# Fitting a nanobody to a LytTR regulator

The surface this nanobody covers is a patchwork of short helices and loops, where exposed aromatic and aliphatic side chains sit beside charged ones. It belongs to a LytTR family transcriptional regulator from Spirosoma.

Target sequence: MTSASAPNAIKLPSISDPVAIDFITYLEGYGNYTRVYQQAKSTPLVISQTLKWFEDQLPAFIRTHKSMMVNPSYVATISQGDDARTIRLKLVDGSWISVSRRRADLVRGKLTTLRR

Starting nanobody: QVQLQESGGGLVQPGGSLTLSCAASGYTYLIKLMGWFRQAPGKENEGVAAINIKSGSTTYADSVKGRFTISRDNAKDTVYLRMNSLKPEDTAIYYCASLARNPGTFLATFYWGQGTQVTVSS

Every structure and binding verdict here comes from computation, not measurement. Residues are numbered sequentially along each chain, without an antibody numbering scheme.

The binder starts with all three binding loops engaged. Leu33 in CDR1 rests on target Phe23 and Tyr74, Asn52 in CDR2 hydrogen-bonds to target Asp22, and CDR3 reaches target Val75, Val92 and Leu111. Each design is built from, and compared with, the best so far: the incumbent.

## Design 1

Q: Does the L33M, T58S variant enhance binding?

A: No, predicted binding is essentially unaltered, and the incumbent stays. Methionine, flexible and hydrophobic, keeps leucine's contacts with target Phe23 and Tyr74 and adds Asp22. In CDR2, Ser58 only grazes target Phe23, as threonine does.

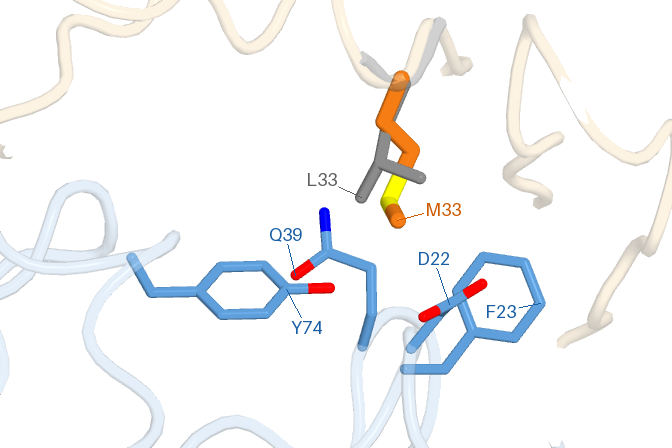
L33M, with the old side chain gray, the new one orange, and target Asp22, Phe23, Gln39 and Tyr74 blue. Here and below, any dashes link polar atoms that lie close in one sampled model; only those that persist from model to model count as bonds in the text.

## Design 2

Q: Would you expect T58V and G104K to destabilise the complex?

A: No, predicted stability stays about the same, and neither edit is kept. Binder Val58 remains peripheral, and Lys104 in CDR3 finds no lasting partner. Binder Phe106 lets go of target Leu111, perhaps offset by new CDR3 packing against target Tyr74 and Ala76.

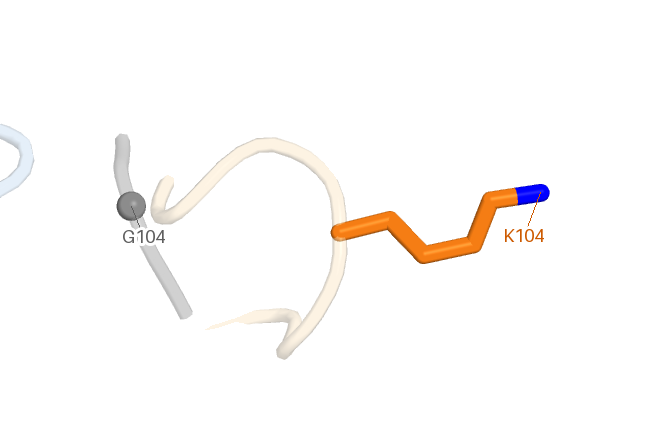
G104K, with the old binder overlaid on the new pose and no target residue near enough to draw.

## Design 3

Q: Is G104A with F106I affinity-enhancing, affinity-reducing or neutral?

A: Affinity-enhancing in the prediction, making this the incumbent. In CDR3, Ile106 lies against target Thr112 in place of phenylalanine's Leu111 contact, while Ala104 has no settled partner. Binder Leu107 gains target Ala76 and Thr77, and binder Ser55 hydrogen-bonds to target Asp22. The loop may sit better, though neither edit can take sole credit.

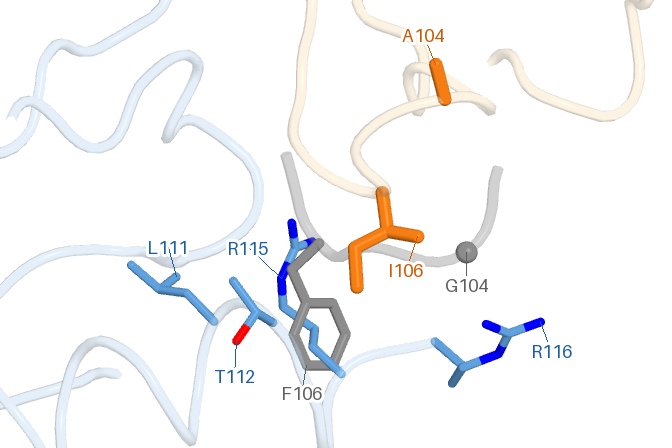
F106I and G104A near target Leu111, Thr112 and Arg115, with the old binder overlaid on the new pose.

## Design 4

Q: How will N52H, R101Q, A108Y and T109I affect complex formation?

A: It is predicted to be strongly disfavoured, with no reliable pose. In the incumbent, Asn52 hydrogen-bonds to target Asp22, and Ala108 pairs its backbone with target Val75. Larger rings could disturb either close approach, but four simultaneous edits obscure the cause.

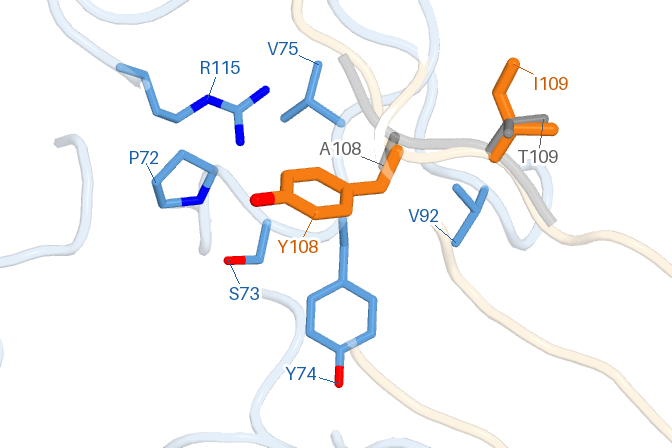
A108Y and T109I, overlaid on the earlier pose beside target Tyr74, Val75 and Val92.

## Design 5

Q: Is L99F with R101K an upgrade?

A: No, a steep predicted downgrade, without a convincing docked arrangement. The incumbent's Leu99, in CDR3, nestles against target Tyr74 and Val92, whereas its Arg101 has no stable contact. A rigid ring may fit poorly where leucine sits, although R101K could also contribute.

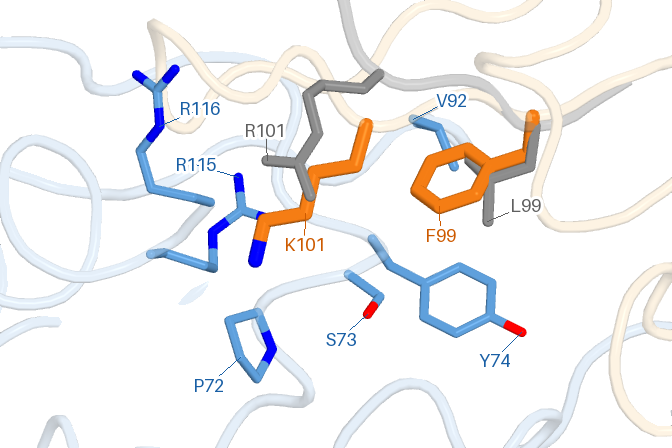
L99F and R101K, overlaid on the earlier pose near target Ser73, Tyr74 and Val92.

## Design 6

Q: What is the expected binding outcome of L33Y and I106H?

A: Binding is expected to be greatly diminished. Binder Tyr33 keeps target Phe23 but loses Tyr74, and the more polar His106 loses target Thr112. The pose shifts, giving binder Lys32 a salt bridge to target Asp22 while breaking the one from binder Asp62 to target Lys41. The lost packing may outweigh the gains.

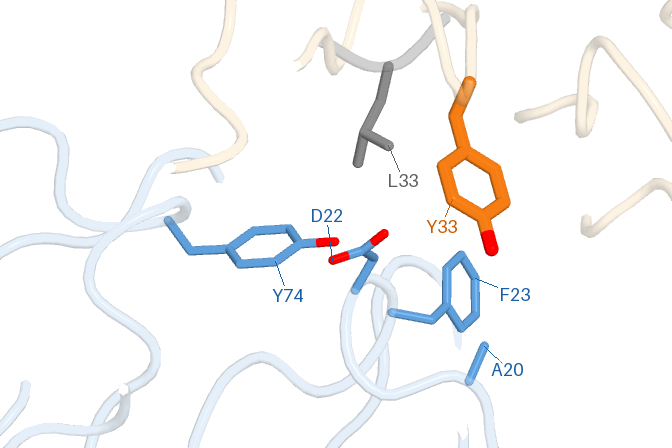
L33Y beside target Asp22, Phe23 and Tyr74.

## Design 7

Q: Does the S55F, L99I variant enhance binding?

A: No, it reduces predicted binding. Binder Ile99 preserves leucine's contacts with target Tyr74 and Val92. Phe55 in CDR2, however, gives up serine's hydrogen bond to target Asp22 and merely brushes the surface, a plausible source of the decline.

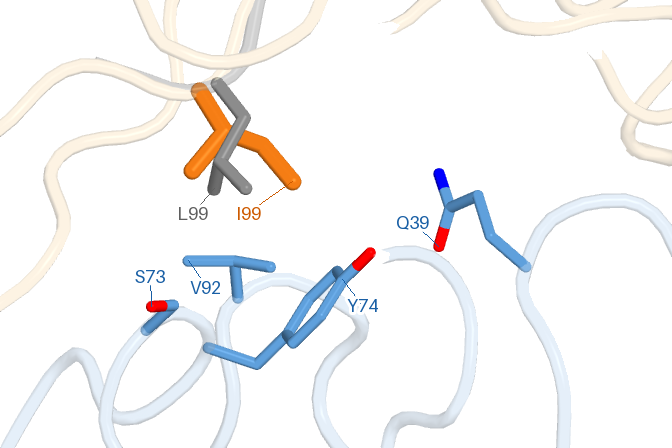
L99I among target Gln39, Ser73, Tyr74 and Val92.

## Design 8

Q: Would you expect S57Y and R101H to destabilise the complex?

A: Yes, the modelled complex is severely destabilised. Tyr57 in CDR2 reaches target Asn8, which serine only skims, but neighbouring binder Ser55 loses its hydrogen bond to target Asp22. Binder position 101 stays disengaged. These modest changes hardly explain so large a drop.

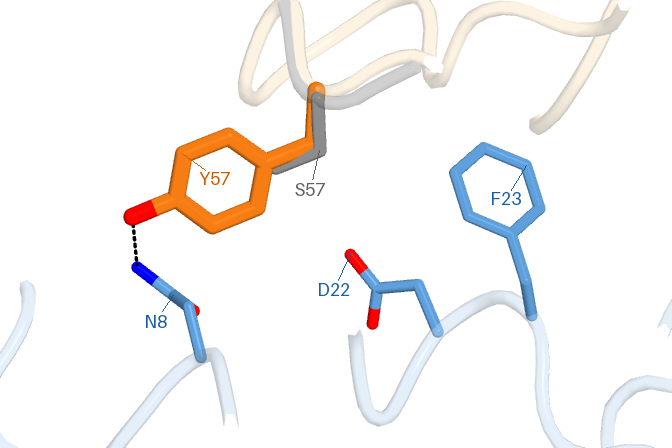
S57Y with target Asn8, Asp22 and Phe23.

## Design 9

Q: How would you classify the effect of N52F and T59W on affinity?

A: Strongly affinity-reducing, by prediction. Both new CDR2 rings lean on target Phe23, but binder Phe52 cannot make asparagine's hydrogen bond to target Asp22. Binder Trp59 also presses against target Lys41, which loses its hydrogen bond and salt bridge to the binder framework. Added bulk seems to displace useful polar contacts.

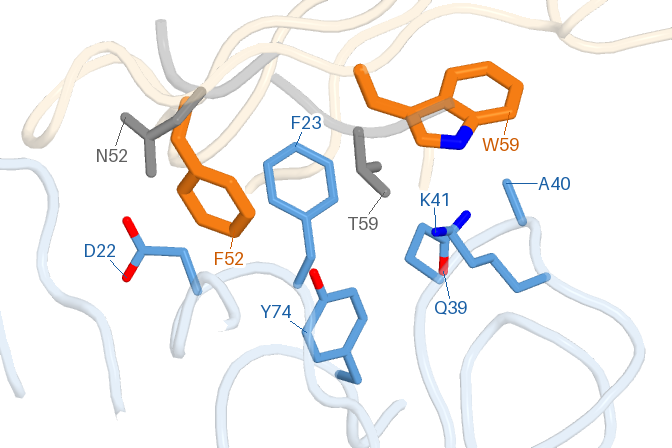
T59W and N52F with target Asp22, Phe23, Ala40 and Lys41.

## Design 10

Q: What do you predict for complex formation with L33W, N52Y, T58W and L107Y?

A: It is predicted to be heavily disfavoured. The binder's new rings all find partners: Trp33 hydrogen-bonds to target Tyr74, Trp58 reaches the target's N-terminus, and Tyr107 adds target Arg115. Yet binder Tyr52, while touching target Phe23, forfeits the hydrogen bond to Asp22, and binder Ile106 leaves target Thr112. New contacts need not mean a better fit.

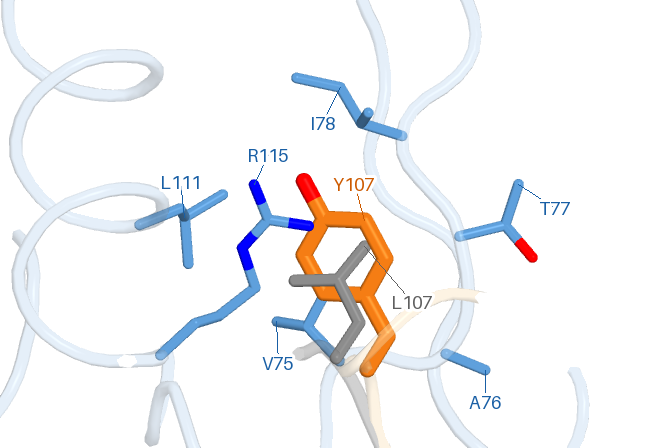
L107Y beside target Val75, Ala76, Ile78 and Arg115.

## Design 11

Q: Is N52D with T105F an upgrade?

A: Yes, a predicted upgrade, and the new incumbent. Phe105 in CDR3 lies against target Arg116, where threonine has no regular partner. Binder Asp52 meets target Phe23 but swaps a hydrogen bond for a like charge near target Asp22, normally a penalty.

The pose shifts, however, and binder Lys32 forms a salt bridge with that same Asp22, perhaps compensating. Binder Leu99 now also touches target Asp22, and binder Leu107 sits by target Pro72, Ser73 and Leu114. The two edits' contributions cannot be separated.

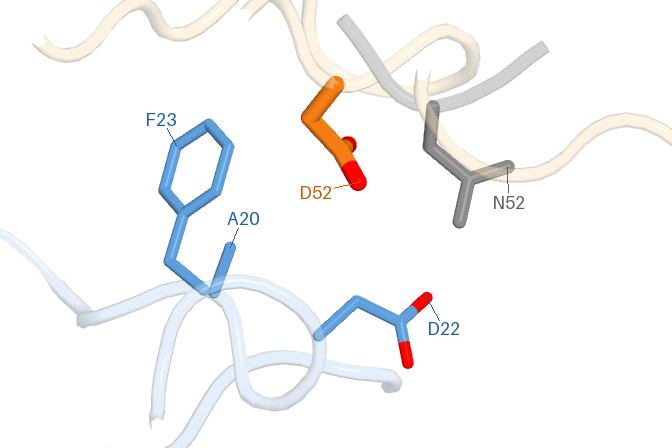
N52D near target Ala20, Asp22 and Phe23.

## Design 12

Q: What binding outcome would you expect from L107E and F110I?

A: Sharply diminished binding is expected, and no trustworthy pose emerges. The incumbent's Leu107 covers target Pro72 and Leu114, and its Phe110 covers target Tyr74 and Val92. Adding a charge at one site and removing a ring at the other probably undermines CDR3's hydrophobic footing.

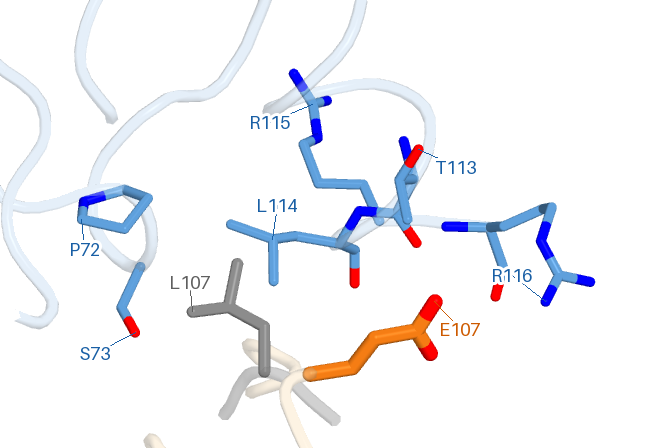
L107E, overlaid on the earlier pose by target Pro72, Ser73 and Leu114.

## Design 13

Q: Do I51L and F110V enhance binding?

A: No, they reduce modelled binding. Position 51 in CDR2 stays marginal to the interface. Binder Val110 still touches target Tyr74 and Val92, but probably covers them less fully than phenylalanine. Despite some new contacts nearby, binder Thr59 also loses a hydrogen bond to target Gln39.

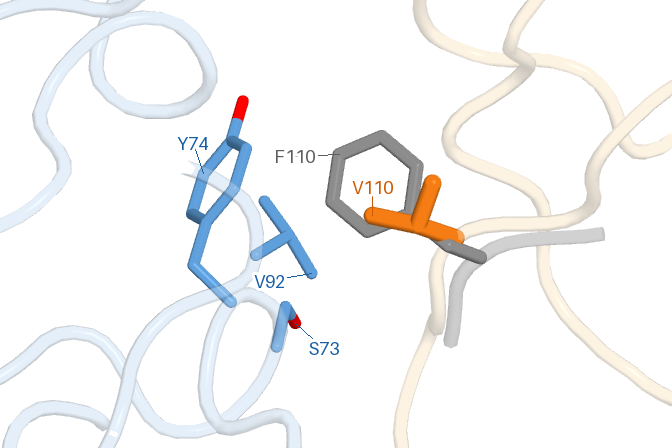
F110V beside target Ser73, Tyr74 and Val92.

## Design 14

Q: Would you expect A50F and A108Y to destabilise the complex?

A: Yes, substantial destabilisation is predicted. Binder Tyr108 keeps alanine's backbone hydrogen bond to target Ser73. Phe50 in CDR2 pushes against target Gln39, which alanine scarcely reaches, and Gln39 loses its bond to binder Thr59. Crowding is a reasonable suspect.

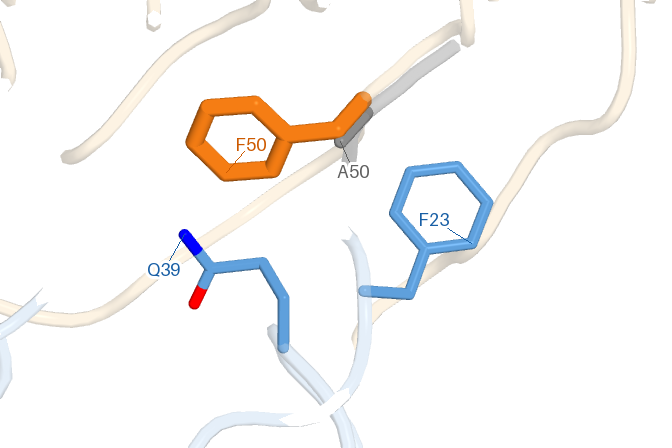
A50F with target Phe23 and Gln39.

## Design 15

Q: Is the S55A, S57G, L99T, L107E variant affinity-enhancing, affinity-reducing or neutral?

A: Markedly affinity-reducing, as computed. The two CDR2 serines have little contact to lose in this pose. In CDR3, Thr99 drops leucine's packing against target Asp22, while Glu107 leaves target Pro72 and Ser73 and only skims Leu114. Replacing two leucines with polar residues is the likelier cost, and framework contacts with target Val92 and Asp93 also vanish.

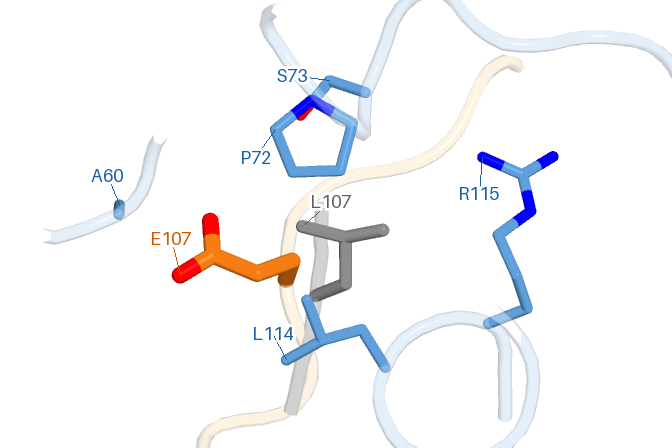
L107E near target Pro72, Ser73, Leu114 and Arg115.

## Design 16

Q: How will L33D and A50F affect complex formation?

A: It is predicted to be strongly disfavoured, with no dependable placement of the binder. Asp33 would replace leucine's packing on target Asp22 and Phe23 with another negative charge near Asp22. Binder Phe50 may add crowding, though both explanations are inferences from earlier poses.

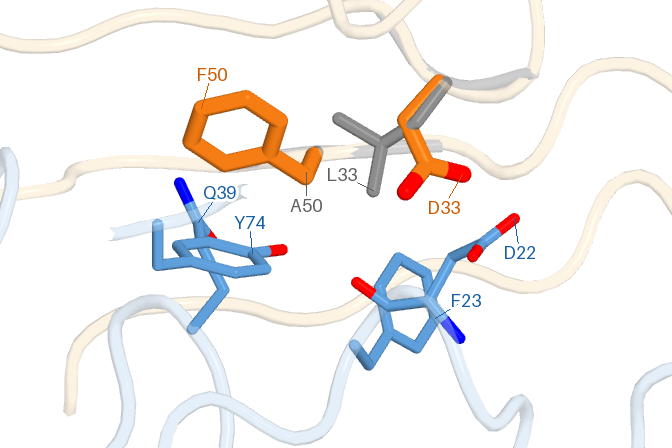
L33D and A50F, overlaid on the earlier pose near target Asp22, Phe23 and Gln39.

## Design 17

Q: Is the combination of K32R, L33S, T58Q and L107F an upgrade?

A: Yes, a predicted upgrade, and all four edits enter the incumbent. Arg32 in CDR1 maintains the salt bridge to target Asp22. Small binder Ser33 withdraws from target Phe23 as binder Ala50 regains it, and binder Gln58 stays peripheral.

In CDR3, Phe107 keeps target Pro72 and trades target Ser73 and Leu114 for Leu111. A ring suits that nonpolar patch, and arginine can offer a carboxylate paired hydrogen bonds, but no single edit is isolated as the cause.

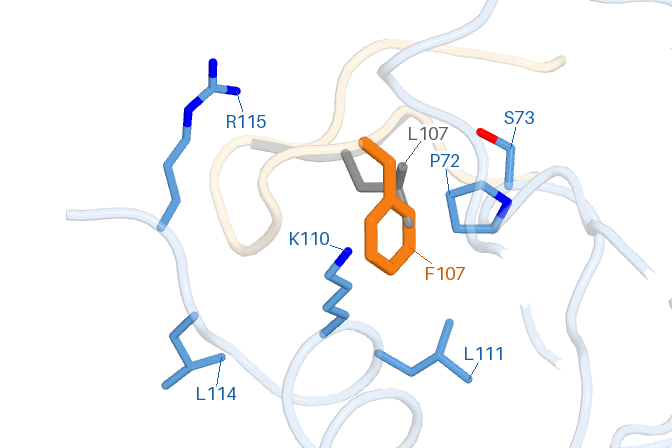
L107F among target Pro72, Ser73, Leu111 and Leu114.

## Design 18

Q: What is the expected binding outcome of A50L, T59W, A104E and F107L?

A: Much weaker binding is expected, with no credible pose. The incumbent's Ala50 and Thr59 both lie against target Phe23, where larger residues may not fit. Its Ala104 pairs backbones with target Arg115 and its Phe107 contacts target Leu111, so CDR3 could suffer too.

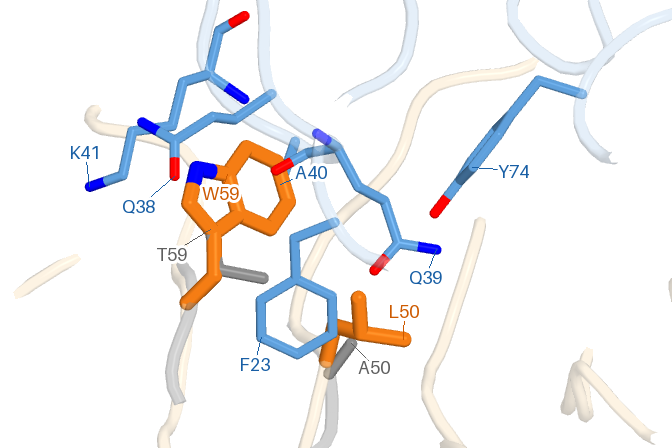
T59W and A50L, overlaid on the earlier pose beside target Phe23, Gln39 and Lys41.

## What this target wants

Design 17 is the overall best, with far better predicted binding than the start. It carries K32R, L33S, N52D, T58Q, G104A, T105F, F106I and L107F.

Final nanobody: QVQLQESGGGLVQPGGSLTLSCAASGYTYLIRSMGWFRQAPGKENEGVAAIDIKSGSQTYADSVKGRFTISRDNAKDTVYLRMNSLKPEDTAIYYCASLARNPAFIFATFYWGQGTQVTVSS

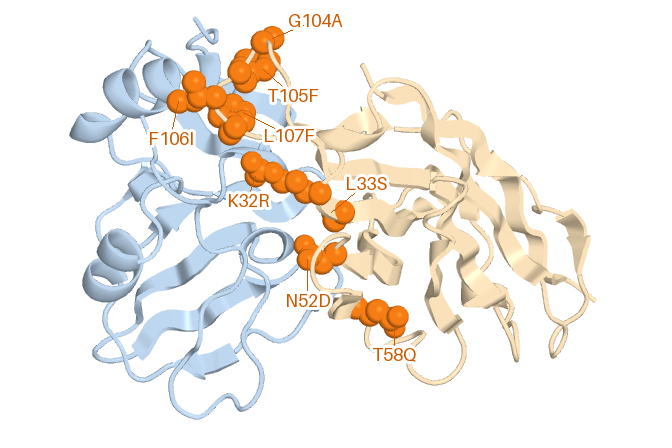
The final complex, with the target pale blue, the binder pale orange and side chains that differ from the start as orange spheres.

Around target Asp22 and Phe23, the predictions favour a positive charge at binder position 32 and compact side chains at 50, 52 and 59. Binder position 33 accommodates leucine, methionine or serine, whereas designs with a large ring or aspartate there fare badly. Every design replacing binder Leu99 also loses ground.

In CDR3, they favour hydrophobic coverage: Phe105 on target Leu114, Phe107 on target Pro72 and Leu111, and Phe110 on target Tyr74 and Val92. Binder Ala104 and Ala108 add backbone hydrogen bonds. From the framework, Phe37 and Trp112 flank target Val92, and Glu44 forms a salt bridge with target Lys90.

Because the edits come in groups, these preferences are patterns across designs. On that evidence, the predictions favour keeping binder position 107 nonpolar and 110 aromatic, and avoiding bulky additions to CDR2, however inviting the target's exposed Phe23 looks.